# Exploring a minibinder interface with a Listeria winged helix protein

The target is an ArnR1-like winged helix-turn-helix domain-containing protein from Listeria.

Target sequence: MREDGKICALDLMRYLKNHGSFVLNISLPNELKIYSHKQVNEILETLFHYHLLFKIYGKRGLEKYSLTNRGKYVMNKIDSRI

Starting binder: SKLKKELKKLKFKLGDRLIKEPSSLGDFKNEIKELVGEFYLEFGGENYPTYDEEEVKKYMGGEDDYKVEVAPIKLDKEDKKILKKMKKIKKLL

All structures and outcomes here are computed predictions, not laboratory measurements.

## Step 1: L25V and Y48F

The binder's loop residue Leu25 rests against the target's Gly5, Thr46 and Tyr50, while its Tyr48, in another loop, touches target Asn69. What happens when L25V and Y48F trim both?

The ranking hardly moves, and the starting design stays. Valine only grazes the target, while phenylalanine keeps the Asn69 contact, suggesting that the lost hydroxyl matters little.

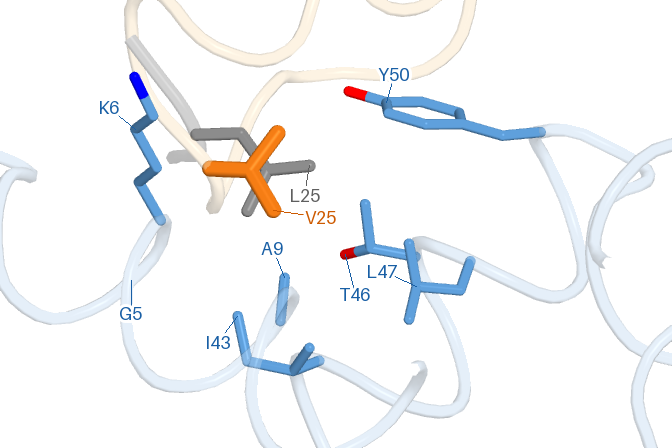
L25V near target Gly5, Thr46 and Tyr50, with the old side chain gray, the new one orange and target residues blue. Here and below, any dashes link polar atoms that lie close in one sampled model; a bond that most other predictions lack is treated as absent in the text.

## Step 2: I19V, F28Y and E38R

Binder loop residue Ile19 touches target Tyr50. In the binder's second helix, Phe28 lies against target Lys6, Ala9, Leu10 and Ile78, and Glu38 hydrogen-bonds to target Tyr73 and pairs with Lys77. How do I19V, F28Y and E38R fare?

The modelled interface deteriorates. Valine still reaches Tyr50, but tyrosine retains only Leu10, and arginine brings a positive charge near Lys77. Lost packing and repulsion could both contribute.

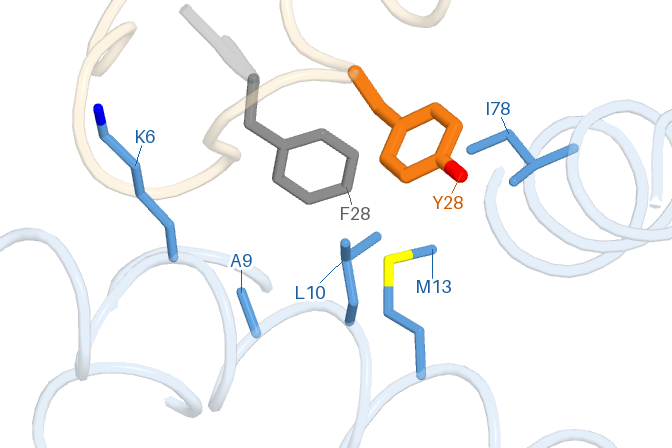
F28Y beside target Lys6, Ala9, Leu10 and Ile78.

## Step 3: E38D

Suppose binder Glu38, the partner of target Tyr73 and Lys77, keeps its charge but is shortened by E38D. Does length matter?

The prediction is essentially unchanged, and the mutation is not kept. Aspartate holds the hydrogen bond to Tyr73 but loses the salt bridge, while binder Glu42 also meets Tyr73. The bridge alone seems dispensable.

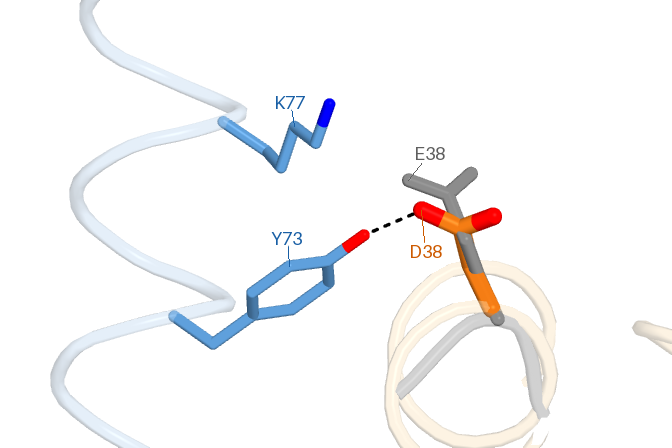
E38D with target Tyr73 and Lys77.

## Step 4: E21L and E38F

Binder Glu21 touches target His49 from a loop, and binder Glu38 engages target Tyr73 and Lys77. What if E21L and E38F make both hydrophobic?

This design ranks lower. Leucine shifts to target Tyr50, which loses its contacts with binder Ser23 and Leu25. Phenylalanine lies on Tyr73 without a hydrogen bond or salt bridge. Either the rearranged loop or the missing polar contacts may be responsible.

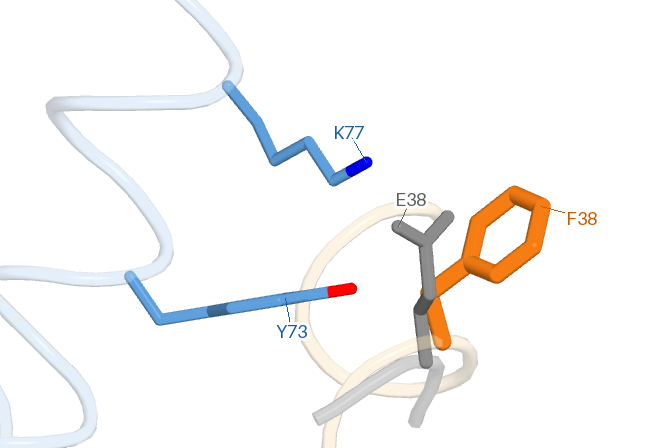
E38F next to target Tyr73 and Lys77.

## Step 5: E38F and Y59Q

Tyr59, in the binder's third helix, covers target Gly20, Ser21 and Ser66, with hydrogen bonds to Gly20 and Lys64. How does Y59Q work alongside E38F, at the position facing target Tyr73 and Lys77?

The pair comes out behind in the prediction. Glutamine hydrogen-bonds to Ser66 but gives up the ring's broad contact, and phenylalanine scarcely reaches Tyr73. Both losses plausibly count.

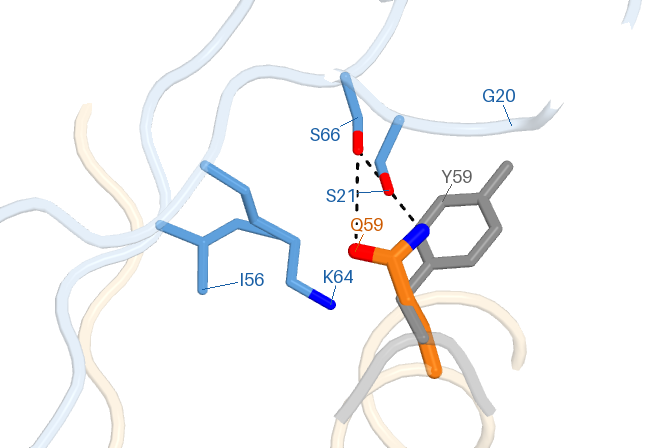
Y59Q among target Gly20, Ser21, Lys64 and Ser66.

## Step 6: T50D

The binder's loop residue Thr50 touches target Thr68 and shares a backbone hydrogen bond with Asn69. What does a negative charge, introduced by T50D, do here?

The modelled interface improves, making this the best design so far. Aspartate preserves the backbone bond and trades the Thr68 contact for a salt bridge to target Arg70. Charge pairing is the likely reason, although contacts around target His51 also shift.

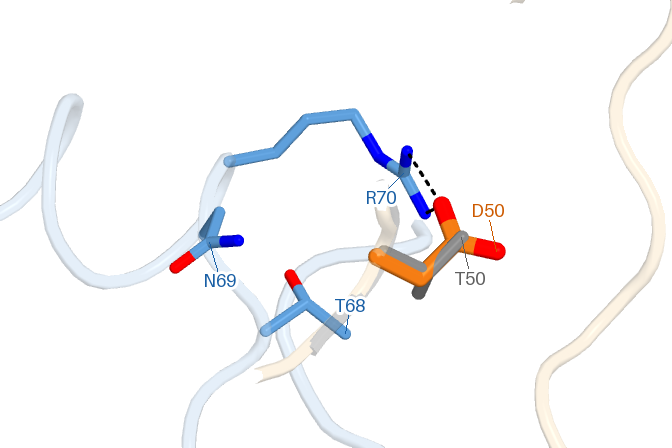
T50D alongside target Thr68, Asn69 and Arg70.

## Step 7: L25T and E55W

Binder Leu25 still sits against target Gly5, Thr46 and Tyr50, and Glu55, in the binder's third helix, pairs with target Lys72. Where do L25T and E55W lead?

They give a poorer predicted binder. Threonine merely brushes Tyr50, while tryptophan forfeits the salt bridge and takes over binder Tyr59's contact with target Gly20. The cost could arise at either site.

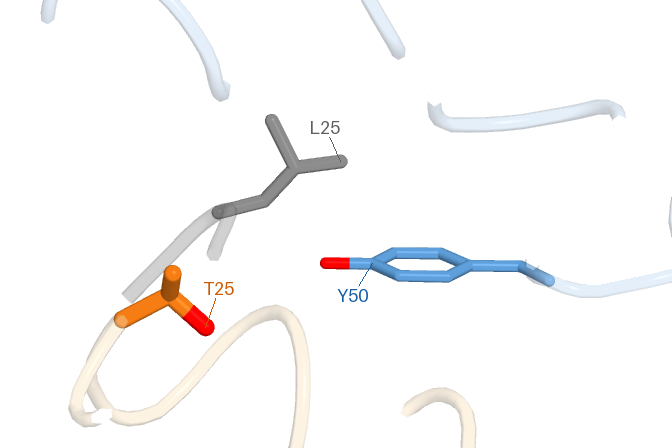
L25T near target Tyr50, with the old binder laid onto the new pose.

## Step 8: Y40M and A71F

Tyr40, in the binder's second helix, leans on and hydrogen-bonds to target Arg70. Binder loop residue Ala71 touches target Phe48 and bonds to His51 through its backbone. What comes of removing one ring and adding another with Y40M and A71F?

The design ranks higher, and both mutations carry forward. Methionine makes no lasting target contact, but phenylalanine spreads across target Phe48, His49 and His51. Fuller coverage of this aromatic patch may explain the gain, though neither mutation is tested alone.

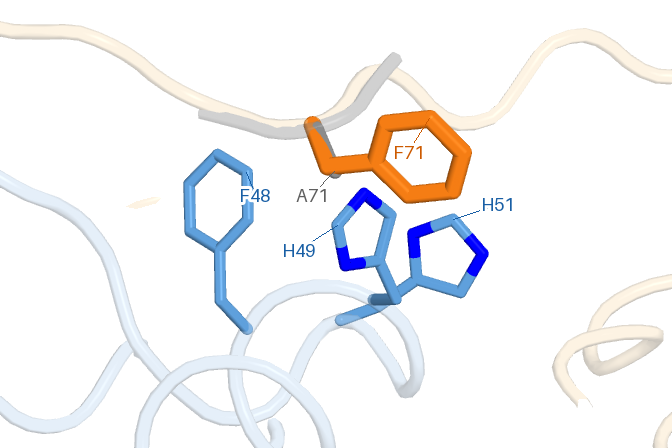
A71F against target Phe48, His49 and His51.

## Step 9: F71I

Binder Phe71 now covers target Phe48, His49 and His51. Does it matter if F71I replaces the ring with a branched chain?

The two designs rank about level, so phenylalanine stays. Isoleucine reaches the same residues and keeps the backbone bond, suggesting that hydrophobic bulk serves here with or without a ring.

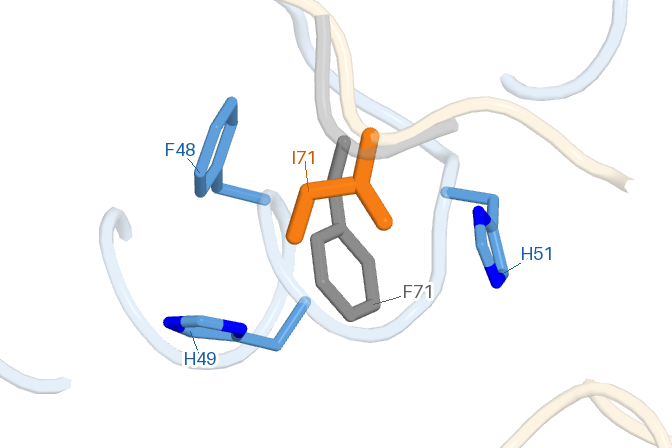
F71I facing target Phe48, His49 and His51.

## Step 10: L25M, E38P and E63D

Binder Leu25 contacts target Gly5, Thr46 and Tyr50, binder Glu38 holds target Tyr73 and Lys77, and the binder's loop residue Glu63 touches target Lys59. What should we expect from L25M, E38P and E63D?

The modelled interface deteriorates sharply. Methionine finds target Ile43 and Leu47 in place of Thr46, but proline and aspartate nearly lose touch with the target. Proline lacks the backbone hydrogen a helix needs, making it a reasonable but unproven suspect.

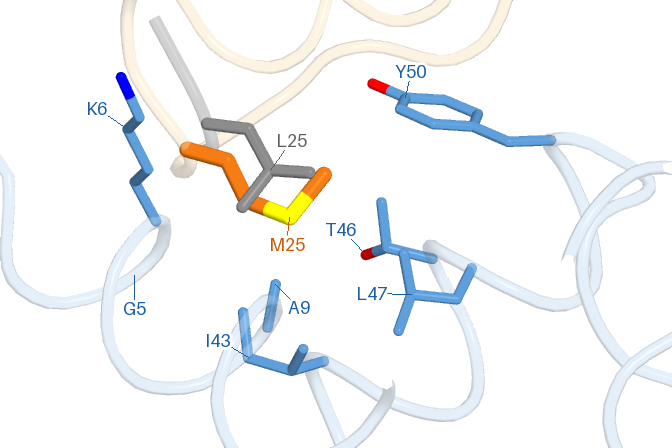
L25M amid target Gly5, Ile43, Thr46, Leu47 and Tyr50.

## Step 11: L18F, E21K and F28I

Leu18, in the binder's first helix, makes a backbone hydrogen bond to target His51. Binder Glu21 touches target His49 and Tyr50, and binder Phe28 meets target Lys6, Ala9, Leu10 and Ile78. How do L18F, E21K and F28I add up?

They yield a better predicted binder, now the best design so far. Phenylalanine keeps the backbone bond, lysine adds target Thr46 and a backbone bond to Tyr50, and isoleucine retains just Lys6 and Leu10. Binder Ser24 and Asp27 newly engage Lys6, so the benefit may come from this whole stretch resettling.

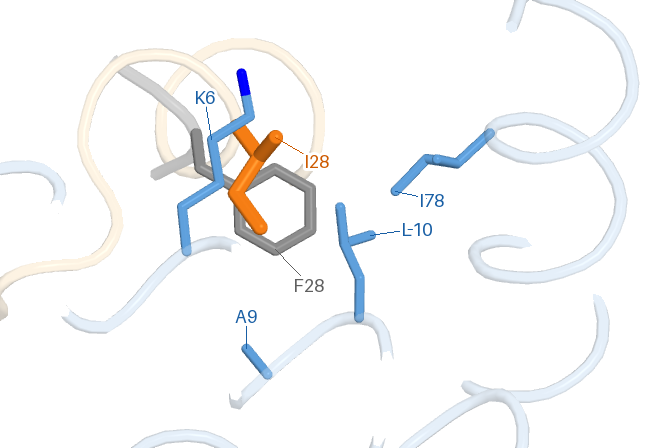
F28I with target Lys6, Ala9, Leu10 and Ile78.

## Step 12: F39G

From the binder's second helix, Phe39 presses against target Asn69, Arg70 and Tyr73. What follows when F39G removes its side chain?

The variant ranks lower. Glycine barely reaches Tyr73, and although Arg70 finds other partners, it loses binder Val36 and the salt bridge from binder Asp50. The ring probably both fills space and helps position the arginine.

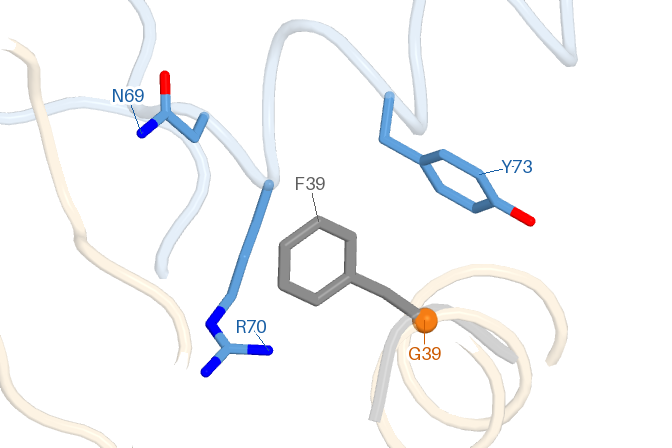
F39G opposite target Asn69, Arg70 and Tyr73.

## Step 13: L25S, Y59Q and I73S

Binder Leu25 now touches target Ala9 and Tyr50, and binder Tyr59 covers target Gly20, Ser21 and Ser66. The binder's loop residue Ile73 meets target His51 and Arg70. How does the interface take the polar mutations L25S, Y59Q and I73S?

It comes out far behind in the prediction. Binder Ser25 turns to target Met1, glutamine hydrogen-bonds to target Lys64 and Ser66, and binder Ser73 keeps only His51. The new hydrogen bonds apparently cannot repay the packing lost across these sites.

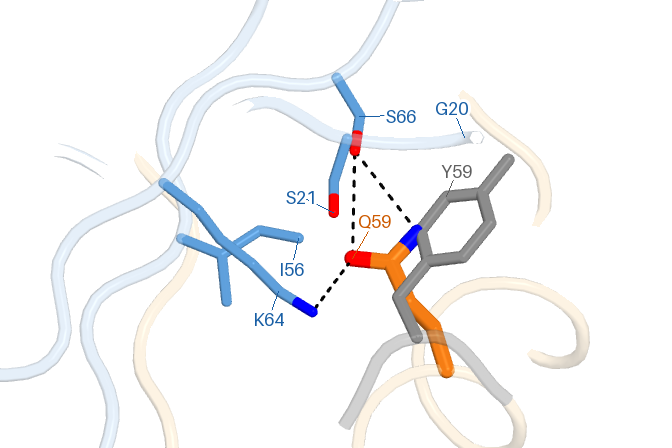
Y59Q beside target Gly20, Ser21, Lys64 and Ser66.

## Step 14: S23P, Y59E and I73E

Binder loop residue Ser23 hydrogen-bonds to target Tyr50. Binder Tyr59 lies over target Gly20, Ser21 and Ser66, and binder Ile73 over target His51 and Arg70. What is the effect of S23P, Y59E and I73E?

The result is a poorer predicted binder. The glutamates form salt bridges with target Lys64 and Arg70, but the Gly20 and Ser21 contacts vanish, and proline exchanges the Tyr50 bond for contact with target Thr46. These losses may outweigh the charge pairs.

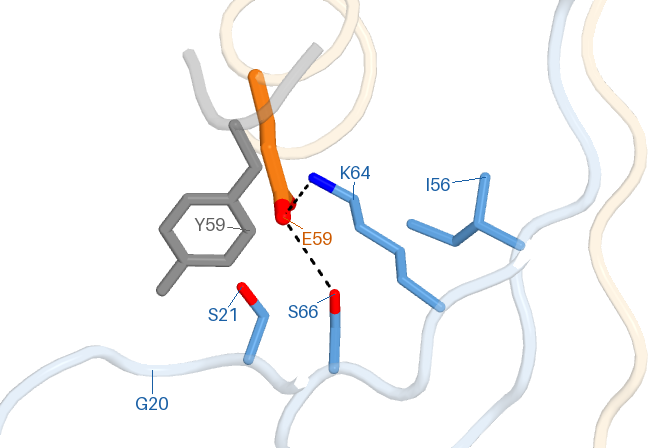
Y59E near target Gly20, Ser21, Lys64 and Ser66.

## Step 15: F18D, I19V and Y51D

Binder Phe18 bonds through its backbone to target His51, while binder loop residues Ile19 and Tyr51 touch target Tyr50 and Phe54, respectively. Which way do F18D, I19V and Y51D move the design?

It ranks lower. Binder Asp18 bonds to His51 and pairs with target Arg70, and valine keeps Tyr50. Binder Asp51 leaves Phe54 for target Asn69, which loses binder Tyr48 and Pro49. Disturbing that loop is one plausible cause.

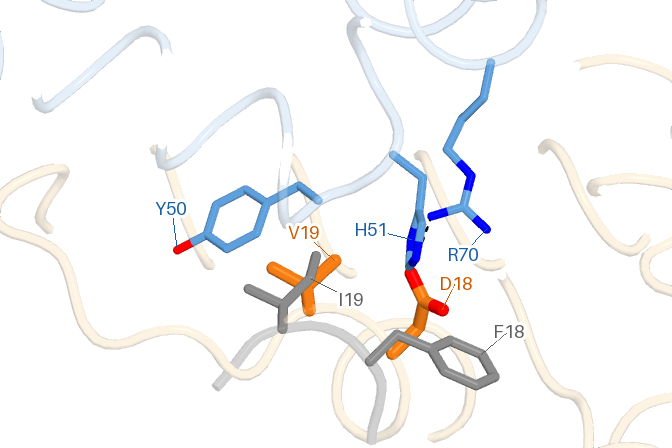
F18D and I19V with target Tyr50, His51 and Arg70.

## Step 16: D27G, K29Q and V36L

Along the binder's second helix, Asp27 pairs with target Lys6 but sits near the like-charged Glu3. Binder Lys29 touches target Tyr50, and binder Val36 touches target Arg70. What do D27G, K29Q and V36L bring?

The modelled interface deteriorates. Glutamine gains a hydrogen bond to Tyr50 and leucine keeps Arg70, but glycine drops the salt bridge. Binder Lys21 and Ser24 also lose backbone bonds, so a loosened loop may contribute.

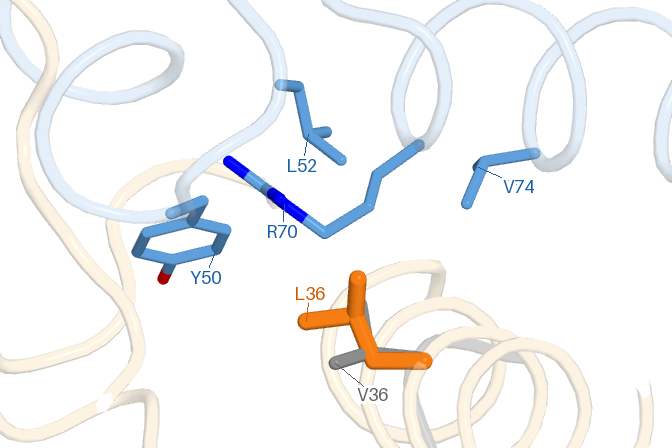
V36L among target Tyr50, Leu52, Arg70 and Val74.

## Step 17: V36S

Now consider binder Val36 alone, resting against target Arg70. How does the small, polar replacement V36S compare?

It falls behind in the prediction. Serine makes a backbone hydrogen bond to Arg70 in place of valine's packing, and binder Phe18 and Lys29 lose their target contacts. Nonpolar bulk here probably helps seat the helix.

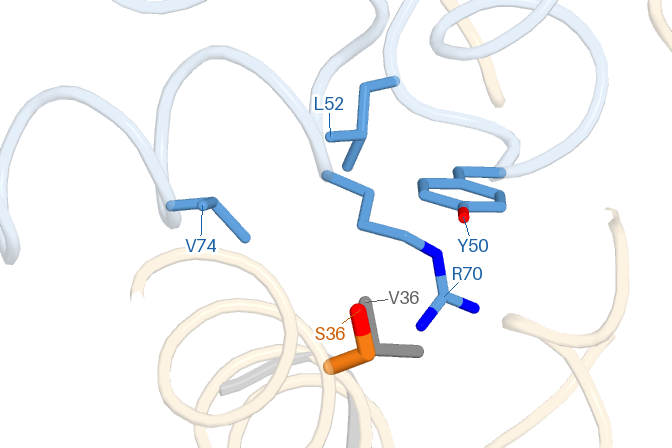
V36S facing target Tyr50, Leu52, Arg70 and Val74.

## Step 18: K21R

Binder Lys21 runs along target Thr46, His49 and Tyr50. Does K21R, with the same charge in a different shape, make a difference?

The ranking holds about steady, and lysine remains. Arginine swaps Thr46 for target Glu45 and adds a hydrogen bond to His49. Both residues keep the backbone bond to Tyr50, and either long, positive side chain seems to fit.

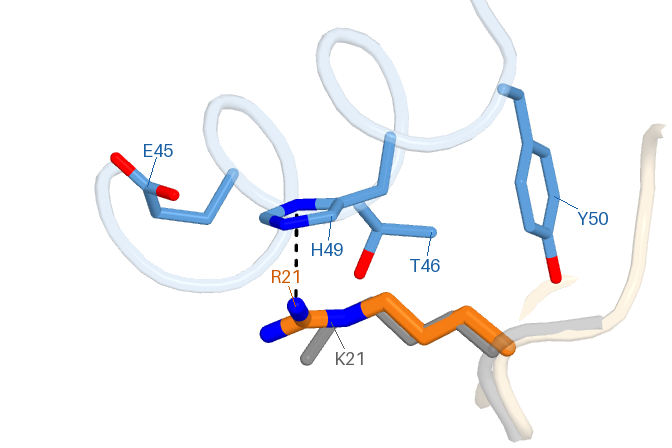
K21R alongside target Glu45, Thr46, His49 and Tyr50.

## Step 19: D27E, F39M and E63M

Binder Asp27 pairs with target Lys6, binder Phe39 contacts target Asn69, Arg70 and Tyr73, and binder Glu63 grazes target Lys59. How do D27E, F39M and E63M perform together?

The design ranks lower. Glutamate keeps the salt bridge, but binder Met39 misses Asn69 and binder Met63 finds no steady partner. The binder's Ile32, Leu35 and Val36 also lose contacts, hinting at a less snug second helix.

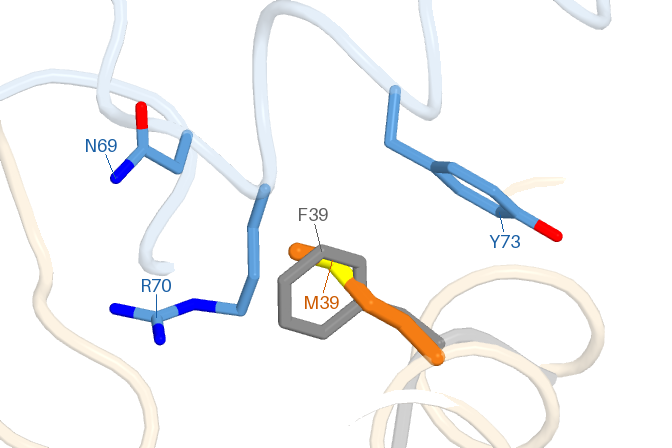
F39M beside target Asn69, Arg70 and Tyr73.

## What this target wants from a binder

The best design overall comes from step 11 and carries L18F, E21K, F28I, Y40M, T50D and A71F. It ranks far higher than the start, and its interface is predicted with confidence.

Final binder: SKLKKELKKLKFKLGDRFIKKPSSLGDIKNEIKELVGEFMLEFGGENYPDYDEEEVKKYMGGEDDYKVEVFPIKLDKEDKKILKKMKKIKKLL

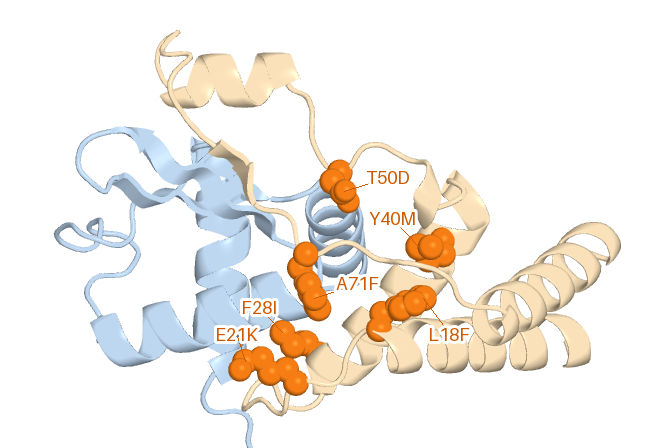
The whole final complex, with the target pale blue, the binder pale orange and side chains that differ from the start as orange spheres.

The predictions favor a hydrophobic face on the binder's second helix, where Ile32, Leu35, Val36 and Phe39 meet the target around Tyr50, Arg70, Tyr73 and Val74. Single mutations support a nonpolar side chain at binder position 36, a large one at 39, and an aspartate at 50 to pair with target Arg70.

Evidence elsewhere rests mostly on combined mutations. On the binder, it points to phenylalanine or isoleucine at 71 against the target's aromatic patch, lysine or arginine at 21, leucine at 25 and tyrosine at 59. At position 38, either acidic residue can hydrogen-bond to target Tyr73.

The predictions disfavor designs that put proline or glycine into the contacting face of the second helix, or arginine or phenylalanine at 38. Above all, they favor keeping well-packed side chains over trading them for polar ones, even when the trade creates a hydrogen bond or salt bridge.